# Mutational analysis of a nanobody designed against a Gly d 2.02-like protein

## The starting design

The starting design is a 125-residue nanobody (VHH) that sits against a largely hydrophobic face of its target, a mite group 2 allergen Gly d 2.02-like protein from Diabrotica. All structures here are computed models, and all binding outcomes are predictions drawn from them rather than measurements.

Target sequence: MNYYHVLTVLVVLVGYSSSTRVLQCPSGGALPTVEIVSNNVRCVQSPCMVYSGAPAYININFTATDNMPSITPKYIATSFGLPVPYPVGSNACPEITNVVCPITKGQLVSYTHKMVIPFFLPRITVGLSITFVNDADKSEIFCFTTDVQVQ

Starting nanobody sequence: QVQLVESGGGLVQTGGSLRLSCAASGRTSSILLMGWFRQAPGKEREFVSSIFVSTGITFYANSVKGRFTISRDNAKNTVYLQMNSLKAEDTAVYYCAAHDPLLEEDEENELLVYWGQGTQVTVSS

Backbone model:
């Protein structure tokens, strides 16, 4: 690897403010821009390292393809192949940081969720999927998955 | 608000058994995990066992695996800790705890956890 490849790798690994590479849900569709940050370290790709008893920040950006009165967030944690609904409330709008619901088609939407990682867990890997649903018609706005490894 | 009430502690001889109970009351619908922690005199509180409320998946500290069993009765919002083959090292105050991701964070509760009052377990030689 020449000098330019070393710099590129360091930018991607050390603090490059790029997205986290996440996986598409089986439903398909375009992915939002996702950034997962834990212990002030950005996750580059799955699995994302998180730390027991500490927060992890989930940052999501997308462009609205329709008008949306409000958004229902759905978090599913999968452990040992069993899906567990993760409580995040029924409305994403209070966690949108750049615009206020109702959302107008074409707006860039920025969402931030602080997830406190419980110390009730040993070191395990949990599959996390996040779906946003448009409350106007119950359509899926996006869905993505990533593994989260609890340290 | 959620309240956790432990019971079942007491004095037992080495090799004996005890069963602890933790009844949860109040707004329990967003509780994700329940578990047990313990604190011996002069030591920090340590993890013992936990259970996912919805699925029943369990976790144990290495020091208690094979001797302790956590279980739940969702109809009663109660978790149990069956403690077998007790050792002197198991002497501690045992605390029930519940993790609620929707609990309002403040300076006193940054970890989003409800705690019980504790129940004493004393294992005598």
């Amino acid at each position: 690897m020449n000098y330019y490849h070393v710099l590129t790798v360091l930018v991607v690994l050390v603090g490059y403010s790029s997205s986290t590479r996440v996986l598409q849900c089986p439903s398909g569709g375009a992915l939002p821009t996702v950034e997962i940050v834990s212990n002030n370290v950005r996750c580059v790709q799955s699995p994302c390292m998180v730390y027991s008893g500490a927060p992890a920040y989930i940052n999501i950006n997308f462009t609205a393809t329709d008008n949306m009165p409000s958004i229902t967030p759905k978090y599913i944690a999968t452990s040992f192949g069993l899906p567990v609904p993760y409580p995040v409330g029924s409305n994403a709008c209070p966690e949108i940081t750049n615009v206020v619901c109702p959302i107008t088609k074409g707006q860039l939407v920025s969402y931030t969720h602080k997830m406190v990682i419980p110390f009730f867990l040993p070191r395990i890997t949990v599959g996390l999927s996040i779906t946003f649903v448009n409350d106007a018609d119950k359509s899926e706005i996006f869905c993505f998955t990533t593994d989260v490894q609890v340290q | 608000q959620v309240q956790l009430v432990e019971s079942g502690g007491g004095l037992v001889q080495t090799g004996g058994s005890l069963r602890l109970s933790c009844a949860a009351s109040g707004r329990t619908s967003s509780i994700l995990l329940m578990g047990w922690f313990r604190q011996a005199p002069g030591k920090e509180r340590e993890f013992v066992s936990s259970i996912f409320v919805s699925t029943g998946i369990t976790f144990y500290a290495n020091s208690v695996k094979g001797r302790f069993t956590i279980s739940r009765d969702n109809a009663k919002n109660t978790v149990y800790l069956q403690m077998n083959s007790l050792k002197a090292e198991d002497t501690a105050v045992y605390y029930c705890a519940a993790h609620d991701p929707l609990l309002e964070e403040d300076e006193e509760n940054e970890l989003l956890v409800y705690w019980g009052q504790g129940t004493q377990v004393t294992v005598s030689s």

Residues are numbered sequentially along each chain, not by an antibody scheme. The target's Phe120, on a loop running from Pro118 to Pro122, is surrounded by the binder's Leu33, Phe37, Phe47, Ser50, Ala97, His99 and Val113. The binder's CDR1 and CDR3 also cover a second target loop, Tyr86 to Gly89, while CDR2 reaches Ser79, Phe80, Leu82 and Val84. Binder Glu105 forms a salt bridge with target Lys114.

Each step mutates the running best, initially this design, and is compared with it. Mutated positions always belong to the binder.

## Step 1: His99→Phe

His99→Phe increases predicted affinity. In CDR3, the histidine packs against target Pro118 and Phe120. Phenylalanine keeps both and also reaches Tyr86 and Val116, although binder Ser30 loosens from target Pro87. A nonpolar ring probably suits this hydrophobic junction between the target loops better than a polar imidazole. The variant becomes the running best.

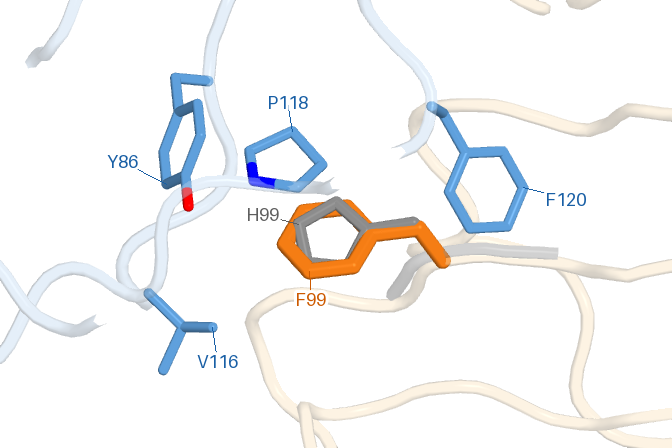
His99→Phe beside target Tyr86, Val116, Pro118 and Phe120, with the old side chain gray, the new one orange and target residues blue. In every panel, a dashed line is a polar contact in that particular model; only those that persist from model to model count as bonds in the text.

## Step 2: Ser50→Gly/Thr55→Asp

With Ser50→Gly/Thr55→Asp, the design scores far below the running best. Both positions are in CDR2, where Ser50 touches target Phe120 and hydrogen-bonds to its backbone, and Thr55 rests on target Val84. The variant cannot be placed reliably on the target. Glycine removes a side chain and aspartate brings charge to a nonpolar patch, so either could be responsible. Neither is kept.

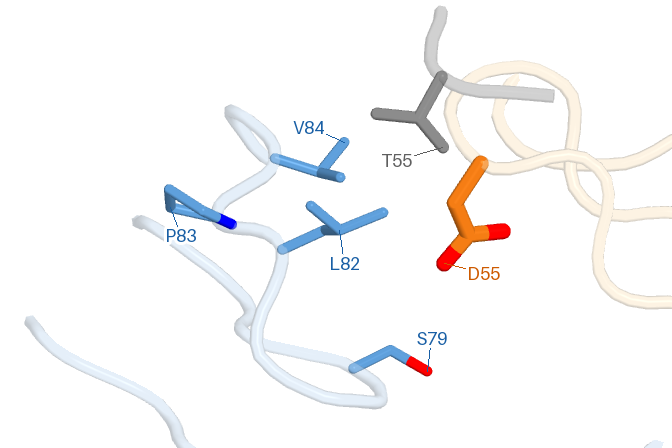
Thr55→Asp with target Ser79, Leu82, Pro83 and Val84.

## Step 3: Ser30→Phe/Leu33→Ile

Ser30→Phe/Leu33→Ile gives a poorer predicted binder. In CDR1, Phe30 only grazes target Pro87, as the serine does, and Ile33 retains leucine's contacts with target Pro118, Phe120 and Leu121. These contacts neither explain the decline nor assign it to one mutation. Both are discarded.

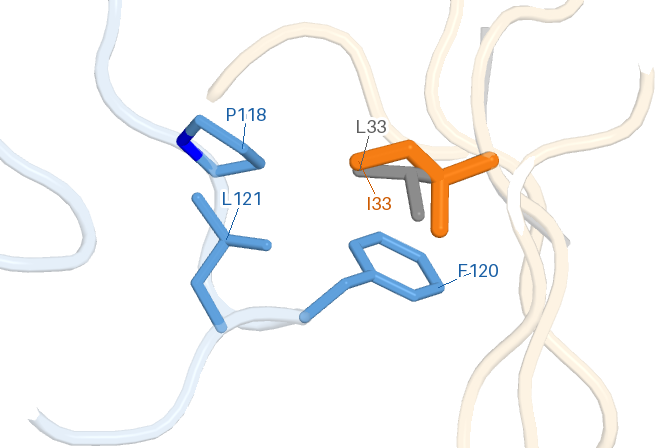
Leu33→Ile with target Pro118, Phe120 and Leu121.

## Step 4: Leu32→Phe/Thr55→Val

The Leu32→Phe/Thr55→Val variant scores above the running best. In CDR1, Leu32 covers target Tyr86 and Pro87, and phenylalanine extends that coverage to Val84 and Pro85. Val55 stays on target Val84 but replaces threonine's hydroxyl with a methyl group, plausibly a better match for a hydrocarbon neighbor. Binder Ser30 also settles back onto target Pro87. This step alone cannot divide the credit, and both mutations are carried forward.

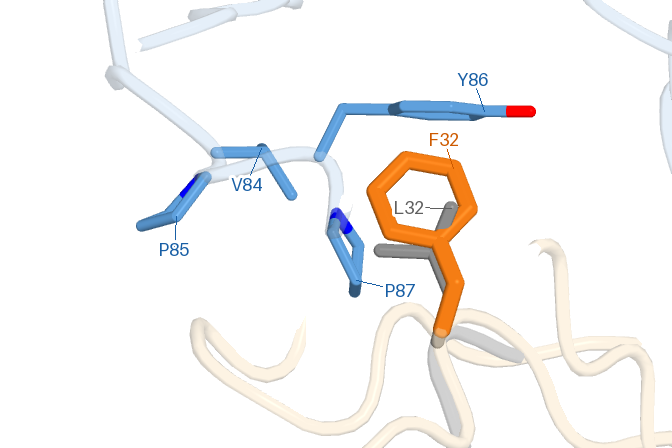
Leu32→Phe with target Val84, Pro85, Tyr86 and Pro87.

## Step 5: Pro101→Met

Pro101→Met is expected to hurt binding severely. The CDR3 proline lies against target Tyr86 and Pro87, whereas the methionine variant yields no dependable model of the complex. Proline may both fit this surface and hold CDR3 in shape, which a long, flexible side chain would not do. Pro101 stays.

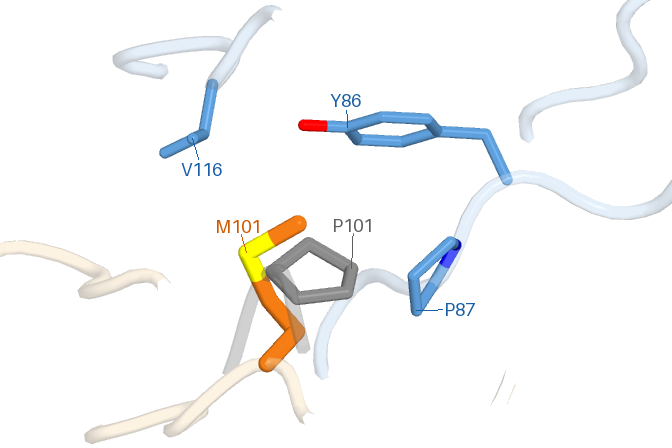
Pro101→Met with target Tyr86, Pro87 and Val116.

## Step 6: Leu102→Ser

Predicted affinity decreases with Leu102→Ser. The CDR3 leucine spans target Pro87, Val88 and Gly89, while serine reaches only Pro87. Elsewhere, binder Leu111 leaves target Gly53 and binder Phe52 picks up target Ser79. Reduced nonpolar coverage of the loop is the likely cost, and leucine is retained.

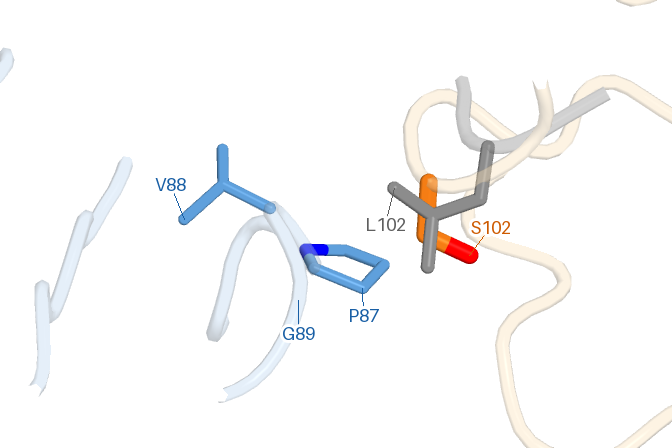
Leu102→Ser with target Pro87, Val88 and Gly89.

## Step 7: Ala97→His

Ala97→His scores below the running best. Both residues touch target Phe120 from the base of CDR3. With histidine, however, binder Leu33 and Phe59 lose target Leu121, and the Ser50 hydrogen bond disappears. The larger, more polar side chain may crowd Phe120 and shift its loop. Alanine is kept.

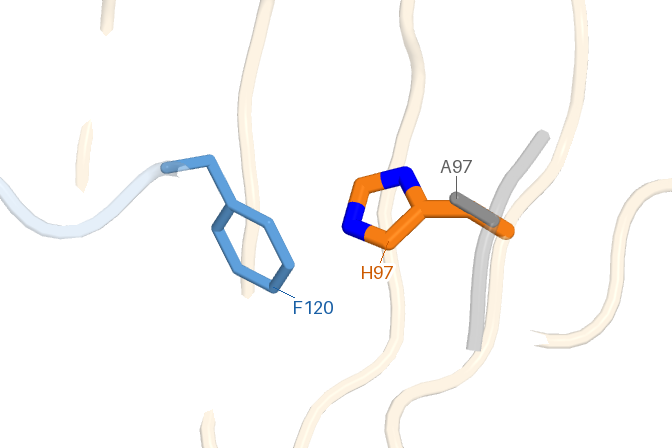
Ala97→His with target Phe120.

## Step 8: Phe32→Leu

The reversion Phe32→Leu leaves predicted affinity about the same. Leucine keeps target Tyr86 and Pro87 but gives up Val84 and Pro85, and binder Phe99 loses target Tyr86. Because this variant still carries Val55, the result suggests that Thr55→Val supplies much of the gain in step 4, despite the broader footprint of Phe32. The running best keeps Phe32.

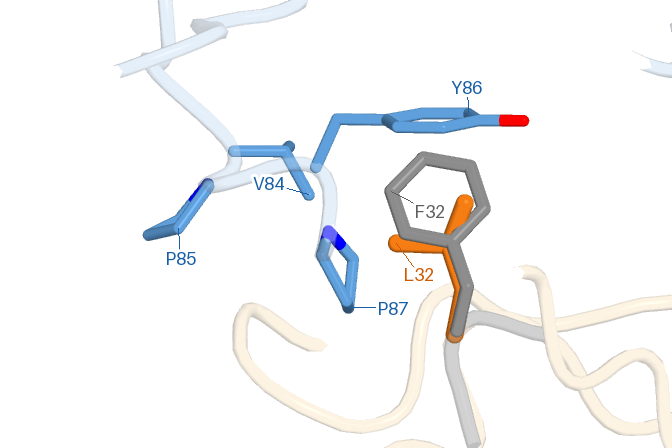
Phe32→Leu with target Val84, Pro85, Tyr86 and Pro87.

## Step 9: Glu110→Leu

Glu110→Leu scores level with the running best. This CDR3 position only brushes target Val116 with either side chain, so it is probably too peripheral for added hydrophobicity to matter. The mutation is not adopted.

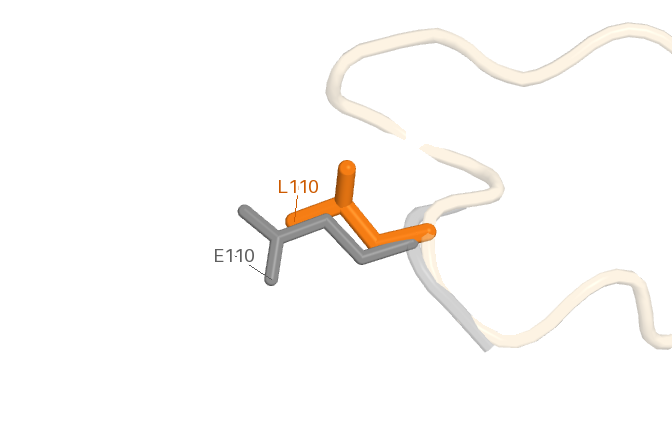
Glu110→Leu, with no target residue close enough to be drawn.

## Step 10: Glu105→Pro

Glu105→Pro is expected neither to help nor to hurt appreciably. The CDR3 glutamate pairs with target Lys114, and proline makes no lasting contact with the target. The salt bridge thus appears dispensable, as is common for ion pairs that compete with water. Glu105 remains in the running best.

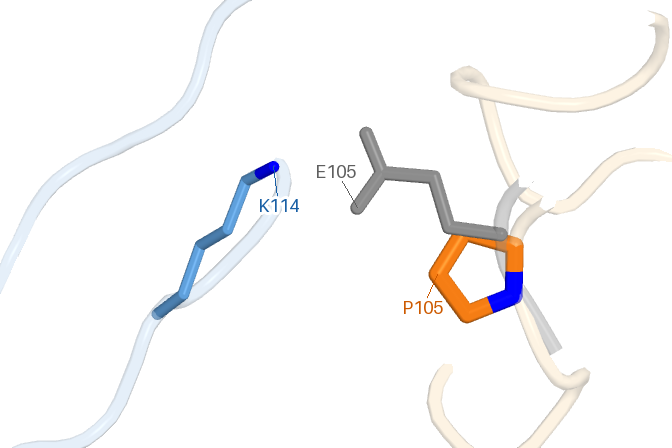
Glu105→Pro with target Lys114.

## Step 11: Ala98→Leu

Ala98→Leu makes the design a poorer predicted binder. Near the base of CDR3, both side chains have only marginal contact with target Phe120. The interface offers no explanation, though the extra bulk might disturb the nanobody's own packing. Alanine stays.

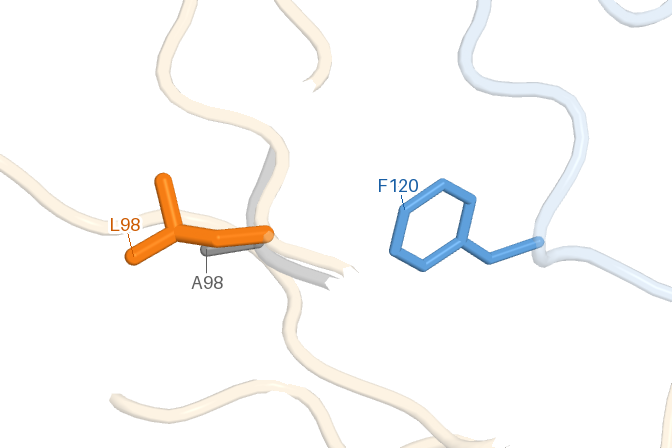
Ala98→Leu with target Phe120.

## Step 12: Leu102→Pro

Leu102→Pro sharply decreases predicted affinity. Proline abandons target Val88 and Gly89 and scarcely reaches Pro87. Binder Leu103 moves onto Pro87 and Val88, and binder Phe47 gains target Pro122. However, binder Ser30, Phe32 and Phe99 lose target Pro87, Pro85 and Tyr86, respectively. Like serine, proline lacks leucine's reach, and its constrained backbone may also reshape CDR3. The mutation is dropped.

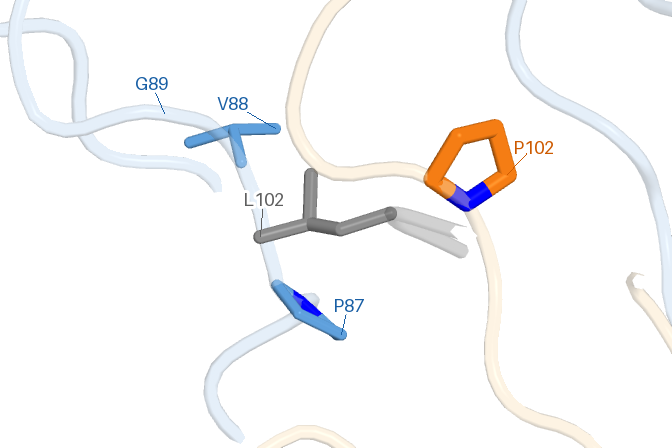
Leu102→Pro with target Pro87, Val88 and Gly89.

## Step 13: Met34→Val

Met34→Val produces a better predicted binder. Neither side chain at this CDR1 position makes more than glancing contact with target Phe120. Binder Phe32 gains target Pro118, while the Ser50 hydrogen bond is lost, along with the contacts of binder Phe59 with target Leu121 and binder Val113 with target Phe120. The effect is probably indirect, perhaps a smaller, branched residue reseating CDR1. This variant becomes the running best.

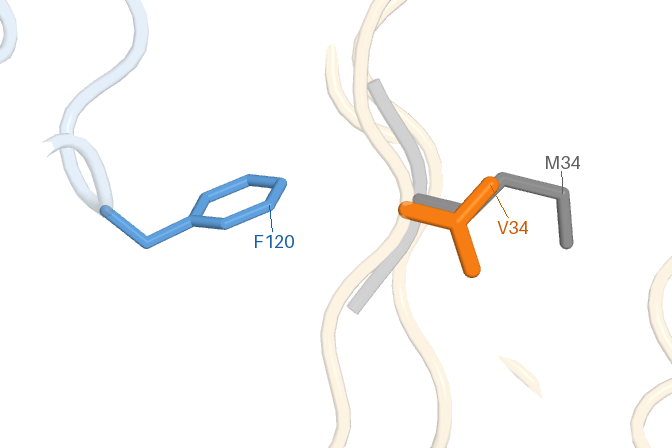
Met34→Val with target Phe120.

## Step 14: Ser54→Leu

Ser54→Leu is expected to hurt binding. The CDR2 serine skims target Val84 and Pro85, and leucine packs directly on Pro85. At the same time, binder Phe32 loses target Pro85 and Pro118, and binder Phe52 loses target Val84. The new contact seems to come at the expense of neighboring ones, and serine is retained.

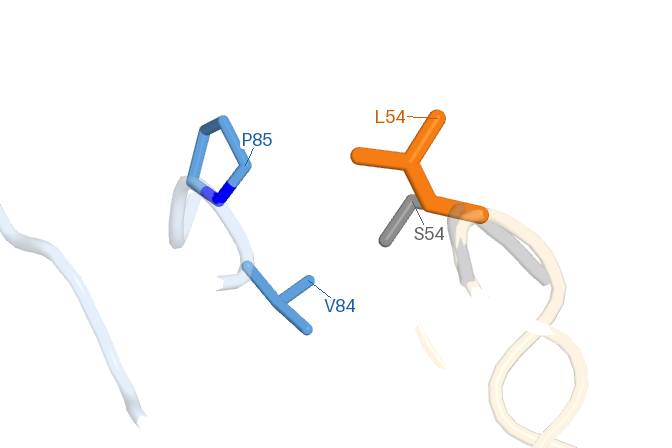
Ser54→Leu with target Val84 and Pro85.

## Step 15: Ser30→Leu

The Ser30→Leu variant scores far below the running best. Serine rests on target Pro87, but leucine finds no stable partner. Binder Phe32 loses target Pro85 and Pro118, and binder Ile57 loses target Ser79. The hydrogen bond and the other contacts lost in step 13 return, without rescuing the design. Bulk at position 30 may unsettle CDR1, which would also fit the decline of the Phe30-containing variant in step 3. Ser30 is kept.

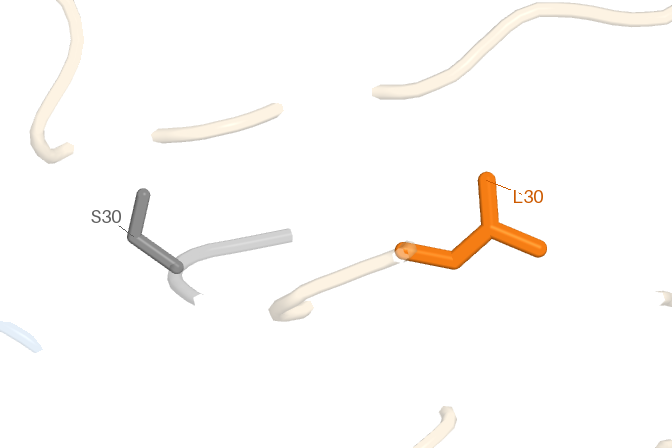
Ser30→Leu, with the old binder laid onto the new pose and no target residue close enough to be drawn.

## Step 16: Phe99→His

On reverting Phe99→His, predicted affinity decreases steeply. Histidine keeps target Pro118 and Phe120 and hydrogen-bonds to the backbone of Val116, but no longer packs against Tyr86 or Val116. Binder Phe32 loses target Pro85 and Pro118, and binder Ser50 leaves target Phe120 as binder Val113 regains it. In line with step 1, nonpolar packing seems worth more here than a hydrogen bond. Phenylalanine stays.

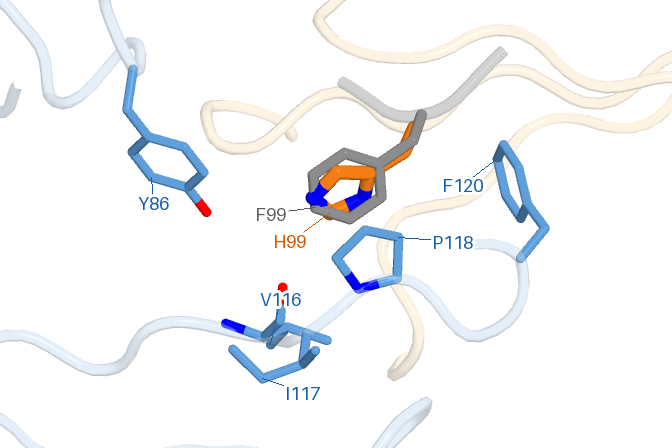
Phe99→His with target Tyr86, Val116, Ile117, Pro118 and Phe120.

## Step 17: Phe99→Trp

Phe99→Trp gives a much poorer predicted binder. Tryptophan holds target Tyr86, Pro118 and Phe120 but loses Val116. Binder Ser30 comes off target Pro87, and binder Phe32 off target Pro85 and Pro118. Contacts gained by binder Val55 with target Leu82 and binder Val113 with target Phe120 do not compensate. The indole is probably too large, so the site appears to select for size as well as hydrophobicity. The mutation is not kept.

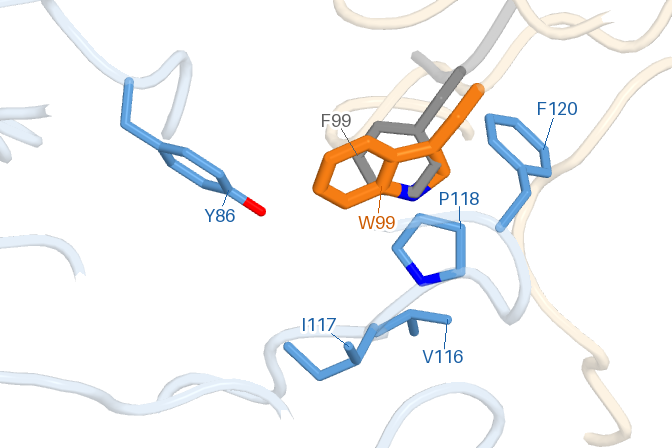
Phe99→Trp with target Tyr86, Val116, Ile117, Pro118 and Phe120.

## Step 18: Phe52→Arg

Phe52→Arg is expected to hurt binding greatly. The CDR2 phenylalanine bridges target Val84 and Leu121, whereas the arginine variant has no convincing modeled placement. Burying a charge between these hydrophobic side chains is likely to be costly. Phe52 is retained.

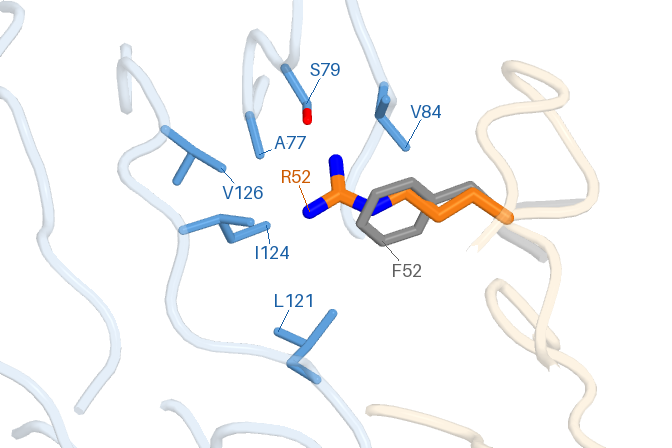
Phe52→Arg, with the variant laid onto the earlier design's pose beside target Ala77, Ser79, Val84, Leu121, Ile124 and Val126.

## The resulting design

The best design overall comes from step 13 and carries Leu32→Phe/Met34→Val/Thr55→Val/His99→Phe. It scores far above the starting design, and its interface is modeled with confidence.

Final nanobody sequence: QVQLVESGGGLVQTGGSLRLSCAASGRTSSIFLVGWFRQAPGKEREFVSSIFVSVGITFYANSVKGRFTISRDNAKNTVYLQMNSLKAEDTAVYYCAAFDPLLEEDEENELLVYWGQGTQVTVSS

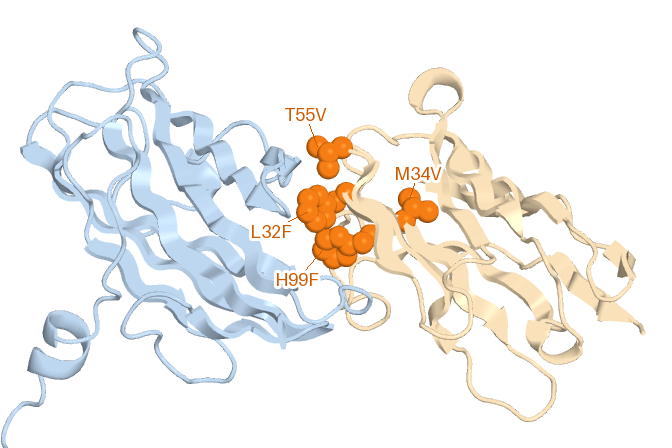
The whole final complex, with the target pale blue, the binder pale orange and side chains that differ from the start as orange spheres.

## What the predictions favor against this target

The predictions favor closely fitted nonpolar side chains over the target's Pro118–Pro122 loop and Val84–Gly89 stretch. The clearest preference is for phenylalanine at binder position 99, between those regions, where histidine appears too polar and tryptophan too large. Binder Phe52 links target Val84 and Leu121, while binder Pro101 and Leu102 cover target Tyr86 to Gly89, and every replacement tried at these positions lowers predicted affinity. Valine appears to suit position 55, and position 32 accepts phenylalanine or leucine. Framework residues Phe37, Phe47 and Trp115 help enclose target Phe119 and Phe120, though they are not varied here.

Small residues are favored at binder positions 30, 54, 97 and 98, and valine is preferred to methionine at 34. Polar contacts seem secondary: the salt bridge to target Lys114 can go with little predicted change, and the best design lacks the hydrogen bond to target Phe120. The predictions argue against charge within the hydrophobic patch, proline at position 102, and added bulk that displaces neighboring contacts.